Substitutions in a nanobody designed against a fungal cytochrome b5 reductase

The surface this nanobody covered in the models was made mostly of beta strands and loops, with exposed valines and an isoleucine lying among lysines, tyrosines and threonines. It belonged to the FAD-binding FR-type domain of NADH-cytochrome b5 reductase 2 from Phaeosphaeria nodorum. Every structure and every effect on binding described here was computed, not measured.

Target sequence: QGFISLLLDKSEVVNHNTKKLTFKLPEPDMESGLPVTSAVITKYKGPEMEKPVIRPYTPVSDVDQQGTVDFIVKKYEKGPMSSHMHNMEPGQRLDIKGPIPKYPWS

Starting nanobody: QVQLQESGGGLVQAGGSLRLSCAASAALDDDYLVGWYRQAPGKERAAAAAAVGNKVVAAADSVKGRFTISRDNAKNTVYLQMNSLKPEDTAVYYCAALKLDEKLYSYWGQGTQVTVSS

This is the structural model for those sequences.
């Protein structure tokens, strides 16, 4: 499957519609291994949802940051994943898979 | 599409300072994560400092207290003030603007070399 369940450690308000979410890695000395040129896939299926929502997010933490990984998430009114992530409380979990290549061919 | 152009890199002695500039072709408002990323030889590109609007949201532990990200919205320009430079800061520095949407478009400059001699 490739998804692992990561625990939300903290959620910090950046502005009126943007949060920085910090997720715990499975071990406190583990590095994320997620380069900033990459993305992860997030997955969430709520109790009343027929199908899961799957969306990509780019980490903002260093690849060698130990024990946690950070994401910046802007909430969109019609965005089910961004809304879910903004409603998460510390201690809740999110399924995450990655990295996947995200290449800037500009 | 946003075009980004870095300037201000160069050779500097350890303990010195440099200010990098990133001119953007369009306004970089709160819809963008804007920042400076660096790649040392043989290493992965990593965030040095990044902000959403005026709020700093990421900074590498190795640069905290030494590097400051700022912006001049009238000029569509983002700055990185680099103080107390160390040889370990030697890298190509990239300006990037990552659109904070579910499509995750990102725009990168071509990079500017910073070399810190001992």
């Amino acid at each position: 499957q490739g998804f692992i369940s990561l625990l939300l450690d903290k959620s910090e308000v950046v502005n009126h519609n943007t949060k920085k979410l910090t997720f715990k890695l499975p071990e406190p000395d583990m590095e994320s291994g997620l380069p900033v040129t990459s993305a992860v896939i997030t997955k969430y299926k709520g109790p009343e949802m027929e199908k899961p929502v799957i969306r990509p997010y780019t980490p903002v933490s260093d690849v060698d940051q130990q024990g946690t990984v950070d994401f910046i998430v802007k909430k969109y009114e019609k965005g089910p994943m961004s809304s879910h992530m903004h409603n998460m409380e510390p201690g809740q979990r999110l399924d995450i898979k990655g990295p996947i290549p995200k290449y800037p061919w500009s | 599409q946003v075009q980004l152009q870095e300037s201000g890199g160069g050779l500097v002695q350890a303990g010195g300072s440099l200010r990098l500039s990133c001119a953007a072709s369009a306004a970089l408002d709160d819809d963008y994560l804007v920042g400076w990323y660096r790649q040392a030889p043989g290493k992965e590109r990593a965030a040095a400092a990044a902000a959403v609007g005026n709020k700093v949201v990421a900074a590498a532990d190795s640069v905290k207290g030494r590097f400051t990200i700022s912006r001049d919205n009238a000029k569509n320009t983002v700055y990185l003030q680099m103080n107390s430079l160390k040889p370990e800061d030697t890298a190509v520095y990239y300006c990037a603007a990552l659109k904070l949407d579910e499509k995750l478009y990102s725009y990168w400059g071509q990079g500017t070399q910073v070399t810190v001699s001992s």

Residues are numbered sequentially along each chain, without an antibody numbering scheme. All three of the nanobody's binding loops met the target at the start. In CDR1, D31 formed a salt bridge with target K74, and L33 rested on target V60. In CDR2, V52, K55 and V57 gathered around target V14. In CDR3, L98, L100 and L104 covered target P56 to T58, I72 and K74. The framework took part too, with Y37 against target V36 and the backbone of A47 hydrogen bonded to target D62.

Each mutant carried two substitutions made in the parent sequence, meaning the best design up to that point. Substitutions always refer to nanobody positions.

The first mutant combined K55W and E102Y. K55 had lain against target V14, while E102 in CDR3 only grazed target R55 and P56. Predicted binding was greatly reduced. The nanobody could not be placed reliably on the target, so there were no contacts to show which new aromatic ring was responsible.

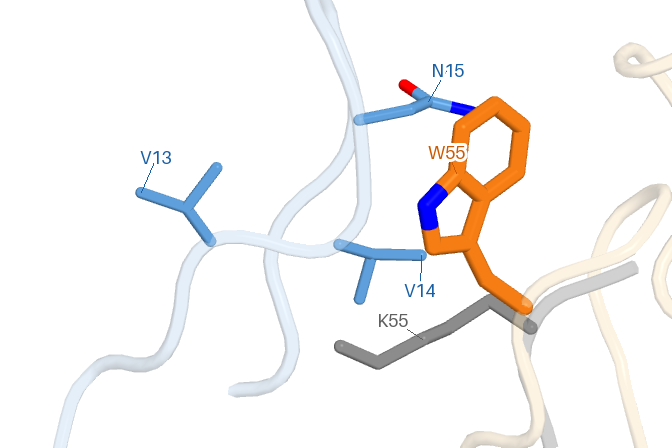
K55W beside target V13, V14 and N15, with the old side chain in gray, the new one in orange and target residues in blue. Here and below, any dashes link polar atoms that lie close in one sampled model; the discussion ignores those that don't recur across predictions.

Next came D30L and L100N. D30 in CDR1 had brushed target N15, whereas L100 sat against target I72 and K74 and hydrogen bonded through its backbone to target Y76. This pair was expected to hurt binding badly. The nanobody shifted, N100 only skimmed target Y57 and Y76, and L30 found no stable partner. Nanobody Y32 picked up target I72, but D31 lost its salt bridge. A polar amide was probably a poor replacement for leucine on this nonpolar patch.

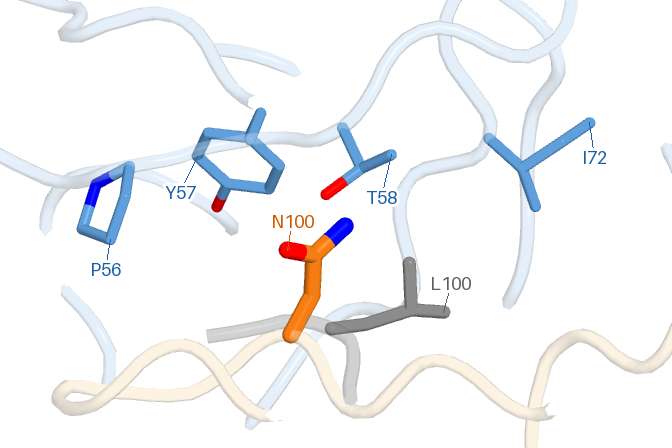
L100N near target P56, Y57, T58 and I72, with the old binder laid onto the new pose.

L104G and S106M both fell in CDR3, where L104 had leaned on target P56 and Y57 and S106 lightly touched target K102 and P104. Predicted binding improved, and this mutant became the parent sequence. The G104 backbone hydrogen bonded to target T58, while M106 made only glancing contact with target V36 and T58. Nanobody E102 now lay against target Y57, hydrogen bonding to it and to the backbone of target S82. Removing the leucine may have let the loop settle closer, although neither substitution was tested alone.

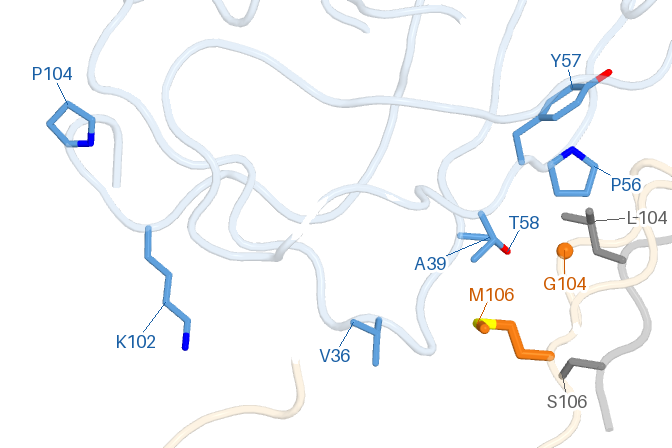
L104G and S106M with target residues including V36, P56, Y57, T58 and K102.

A58V in CDR2 was paired with Y105N in CDR3. Both old residues had been marginal, with A58 just reaching target V60 and Y105 just reaching target T58. The combination was expected to help, and both substitutions joined L104G and S106M in the parent sequence. V58 fitted against target V60, while N105 stayed in loose contact with target T58 and K102. Valine plausibly filled a small hydrophobic gap, though the asparagine may also have contributed.

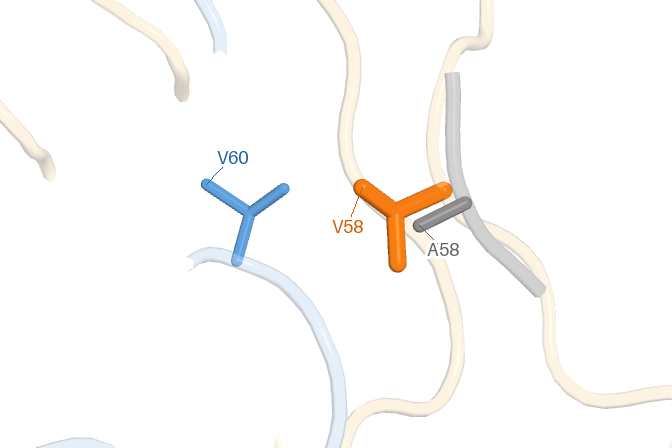
A58V next to target V60.

Another mutant carried E102W and M106F. By now E102 lay along target R55 and Y57, with a salt bridge to the arginine as well as its hydrogen bonds, and M106 grazed target V36 and T58. Predicted binding was reduced. W102 rested on target R55 and P56 without any of those polar bonds, F106 pressed more closely on target V36 and T58, and nanobody L100 and R45 lost packing against target K74 and V36, respectively. The added aromatic surface apparently could not repay these losses.

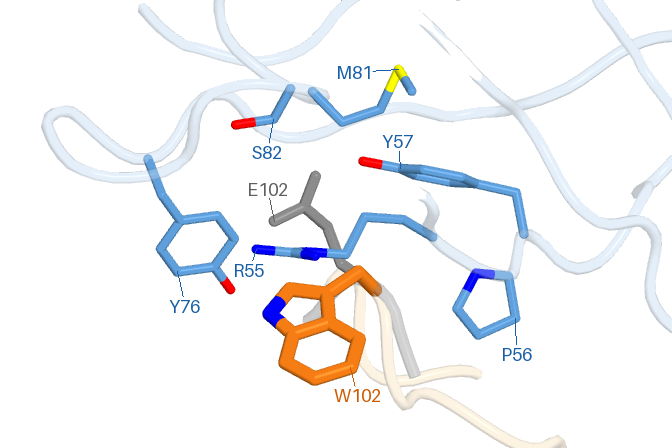
E102W among target R55, P56, Y57, Y76, M81 and S82.

V52A and L100G shortened the side chains that had met target V14 and target I72 and K74, respectively. The result was a large drop in predicted binding. A52 hardly reached target V14, and G100 was left with a backbone-to-backbone hydrogen bond to target K74. Nanobody E102 gained contacts around target M81 but lost its hydrogen bond to target Y57. The likely cost was the hydrophobic packing given up at both sites.

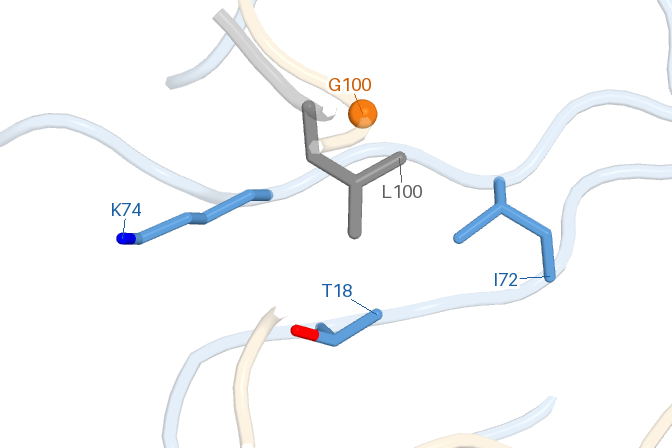
L100G beside target T18, I72 and K74.

V52L and G104W enlarged the valine on target V14 and the glycine whose backbone bonded to target T58. Together they were expected to hurt considerably. L52 reached target T18 as well as V14, and W104 lay on target Y57 and T58. However, the backbone bond was gone, and nanobody E102 lost its hold on target Y57. The tryptophan may have crowded the loop out of its earlier arrangement.

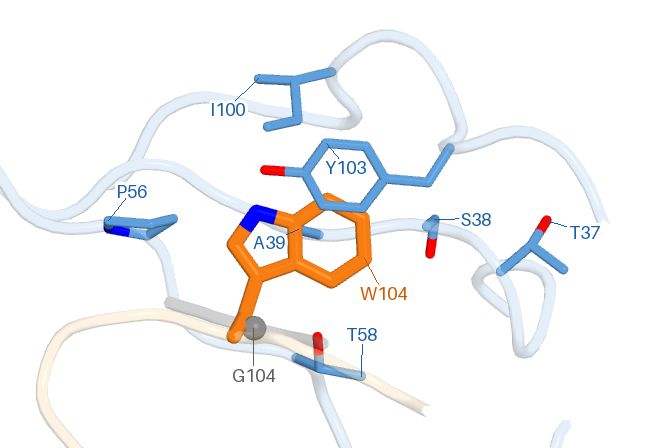
G104W with target residues including T37, S38, A39, P56 and T58.

In CDR3, L98D replaced a leucine resting on target T58, and D101Y replaced an aspartate at the edge of target Y76. Predicted binding fell sharply, and no trustworthy model of the complex emerged. Burying a charge where leucine had been could be costly, but there were no contacts to confirm that.

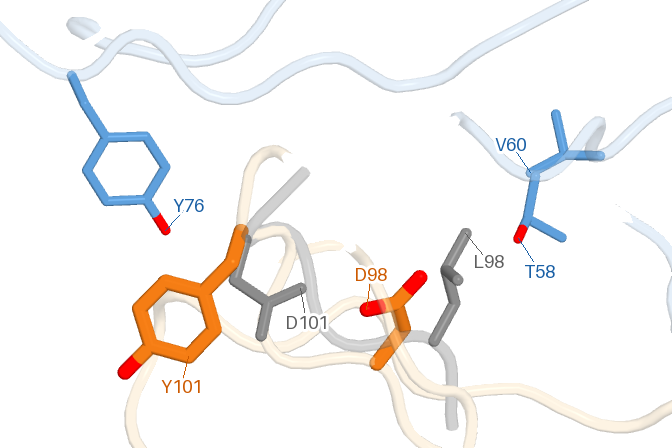
L98D and D101Y with target T58, V60 and Y76.

L33F was tried with D101L. L33 had sat on target V60, and D101 had only brushed target Y76. This mutant's predicted binding was much reduced. Both new residues gained contact, F33 spanning target V60 and I72 and L101 settling on target Y76. Meanwhile nanobody Y37 and R45 came away from target V36, and V58 from target V60. The larger ring may have propped open the neighboring interface.

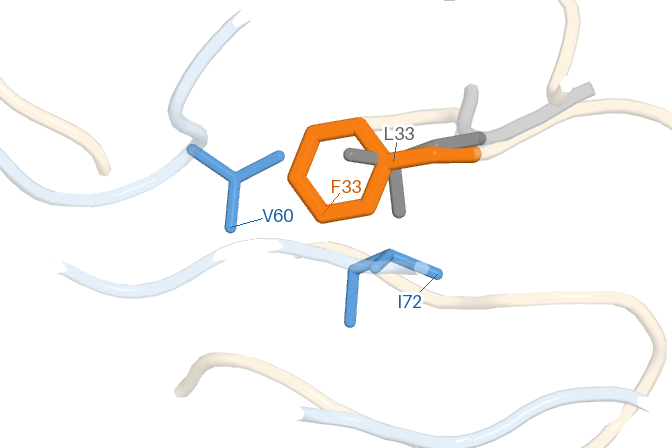
L33F beside target V60 and I72.

L33N and E102L made the residue on target V60 polar and the one bonded to target R55, Y57 and S82 nonpolar. They were expected to hurt binding severely. The model gave no dependable placement, so it is only an inference that each site had lost the chemistry it suited.

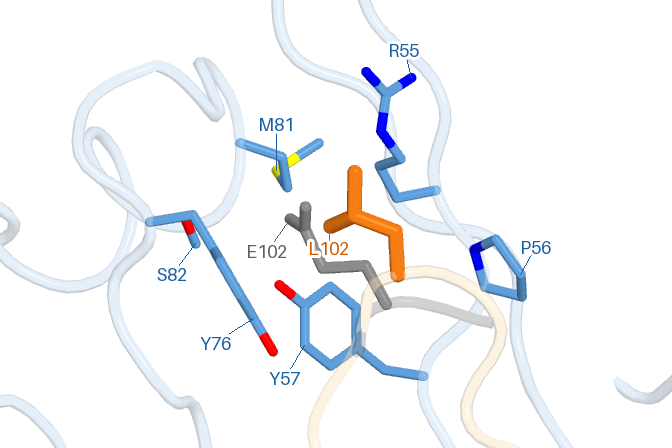
E102L near target R55, Y57 and S82, with the variant laid onto the earlier design's pose.

V52F and K55I changed two CDR2 residues that shared target V14. Predicted binding was far below that of the parent sequence, and the nanobody's position was too uncertain to read contacts from. Crowding around that valine is one possible explanation.

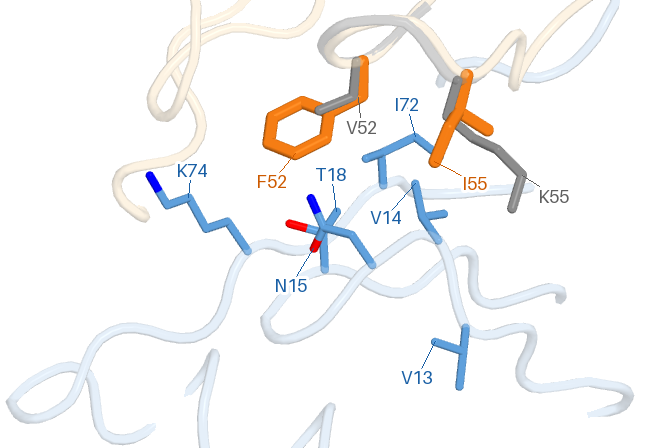
V52F and K55I with target V13, V14, N15, T18, I72 and K74.

L33V and L100I swapped the leucines on target V60 and on target I72 and K74 for other aliphatic residues. Predicted binding was reduced. V33 touched target V60 and I72, and I100 kept the leucine's contacts while adding target V73, although framework residue E44 left target V63. These contacts do not clearly explain the decline.

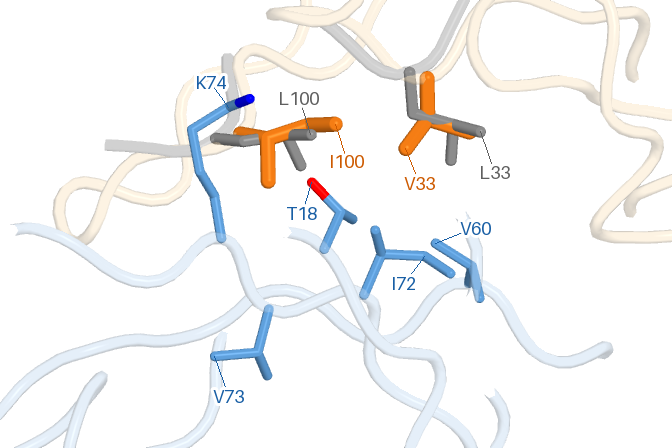
L100I and L33V with target T18, V60, I72, V73 and K74.

L100I was then combined with E102R, changing the leucine on target I72 and K74 and reversing the charge that paired with target R55. The expected harm to binding was large. I100 preserved the leucine's contacts, but R102 only skimmed target R55, P56 and Y76, and nanobody G104 lost its bond to target T58. Repulsion between the two arginines was a plausible contributor.

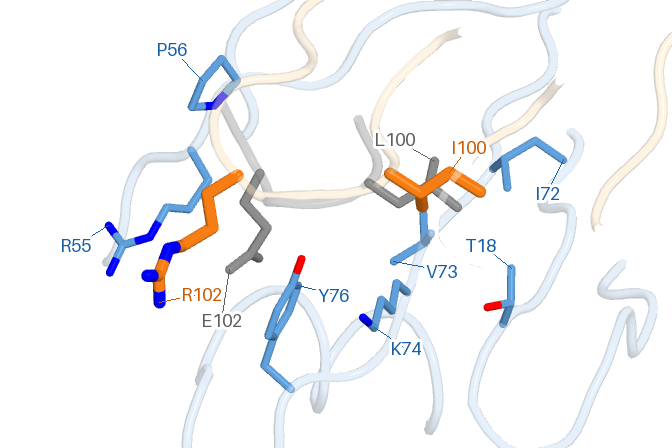
E102R and L100I with target residues including R55, P56, I72, K74 and Y76.

D30L and G104L put leucines in place of an aspartate loosely touching target N15 and K74 and the glycine bonded to target T58. Predicted binding dropped steeply. The nanobody shifted, taking L104 to target I41 and K97 and leaving L30 just within reach of target R55. Nanobody E102 lost its packing on that arginine and its hydrogen bond to target Y57. This suggested that the parent's loop had little room for a side chain at 104.

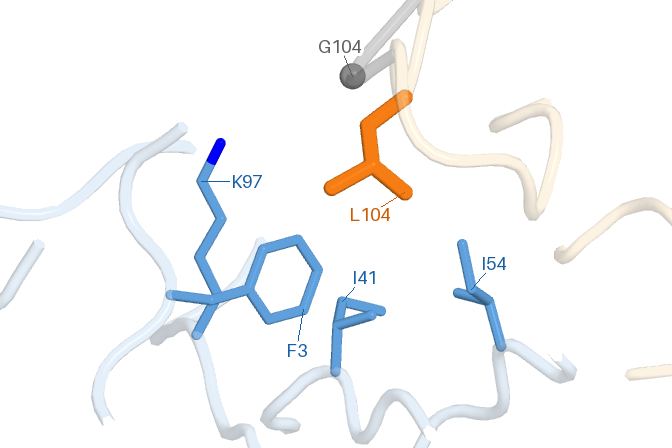
G104L near target F3, I41, I54 and K97, with the old binder laid onto the new pose.

G104L also appeared alongside K55I, so that the glycine at target T58 changed together with the lysine on target V14. This combination was expected to hurt greatly. The nanobody docked differently, with I55 on target Y76 and L104 again on target I41 and K97. Displacement with two different partners pointed toward G104L as a cause, without isolating it.

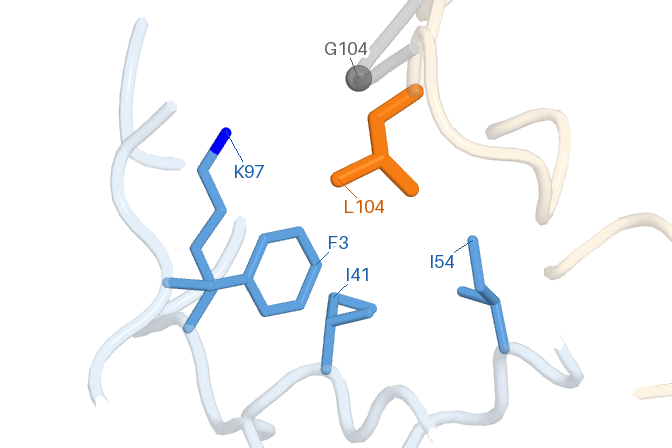
G104L in the mutant carrying K55I, near target F3, I41, I54 and K97, with the old binder laid onto the new pose.

V58M and D101W added bulk where valine had met target V60 and aspartate had grazed target Y76. A large loss of predicted binding followed. W101 lay on target Y76, while M58 sat on target S61 and D62 instead of V60. The framework lost its hydrogen bond to target D62 and its contact with target V63, and nanobody E102 lost its bond to target Y57. Methionine was perhaps too long for the space that valine filled.

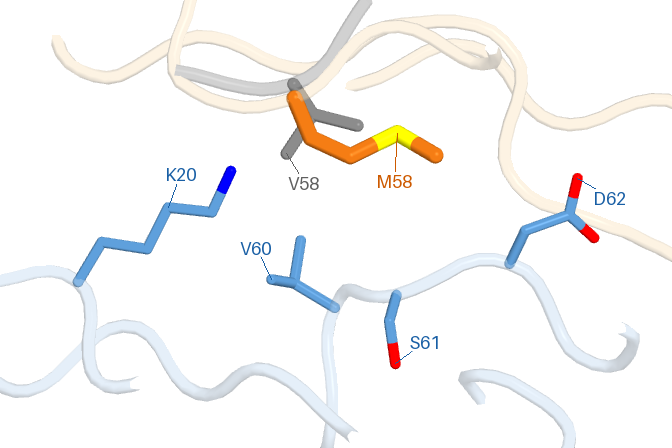
V58M among target K20, V60, S61 and D62.

V52Y and L100Y placed tyrosines where valine had met target V14 and leucine had met target I72 and K74. Predicted binding was strongly reduced, with no reliable arrangement of the two proteins. The rings may have been too large for these sites, though no contacts were available to show it.

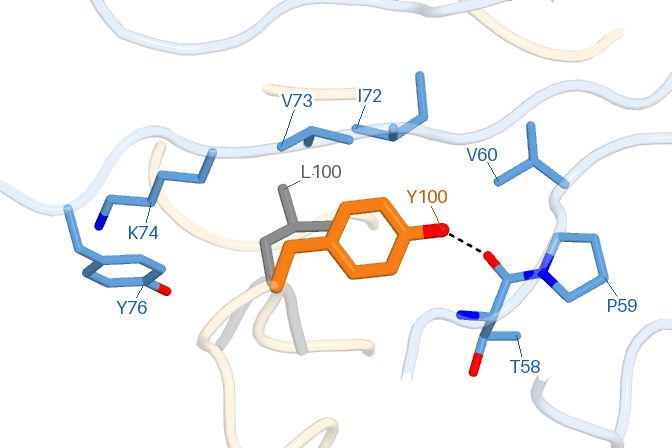
L100Y with target residues including T58, V60, I72, K74 and Y76.

The best design overall carried A58V, L104G, Y105N and S106M. Its predicted binding was much improved over the start, and its interface was modelled with moderate confidence.

Final nanobody: QVQLQESGGGLVQAGGSLRLSCAASAALDDDYLVGWYRQAPGKERAAAAAAVGNKVVVAADSVKGRFTISRDNAKNTVYLQMNSLKPEDTAVYYCAALKLDEKGNMYWGQGTQVTVSS

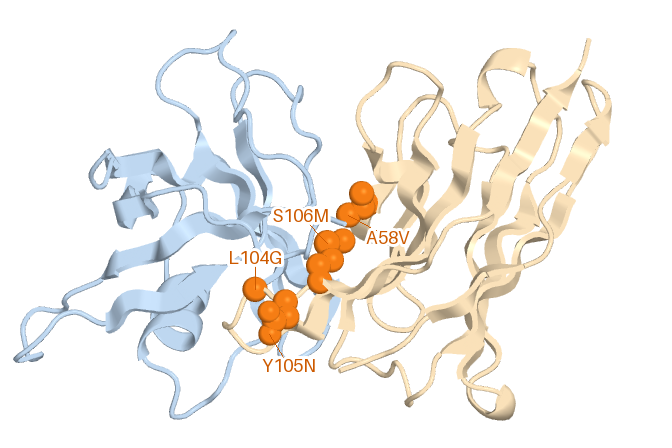
The whole final complex, with the target in pale blue, the binder in pale orange and side chains that differ from the start as orange spheres.

For this target, the predictions favored modestly sized aliphatic side chains over the nonpolar parts of the surface: nanobody L33 and V58 on target V60, V52 and V57 on target V14, L98 on target T58, and L100 on target I72 and K74. They favored acidic residues opposite positive charges, with nanobody D31 facing target K74 and E102 facing target R55 while also bonding to target Y57 and S82. Glycine was preferred at nanobody position 104, where the backbone could bond to target T58. Nanobody K55 on target V14 and the framework contacts with target V36, D62 and V63 rounded out the interface.

Because substitutions came in pairs, the preference at any one position remains an inference. Still, the predictions argued against aromatic rings at nanobody positions 33, 52 and 100, polar residues at 33, 98 and 100, trimming 52 and 100, replacing K55 or E102, and adding bulk at 104 or beyond valine at 58. Larger side chains often gained a local contact while others were lost elsewhere, so the favored design was the one whose side chains fitted their own sites and left neighboring contacts intact.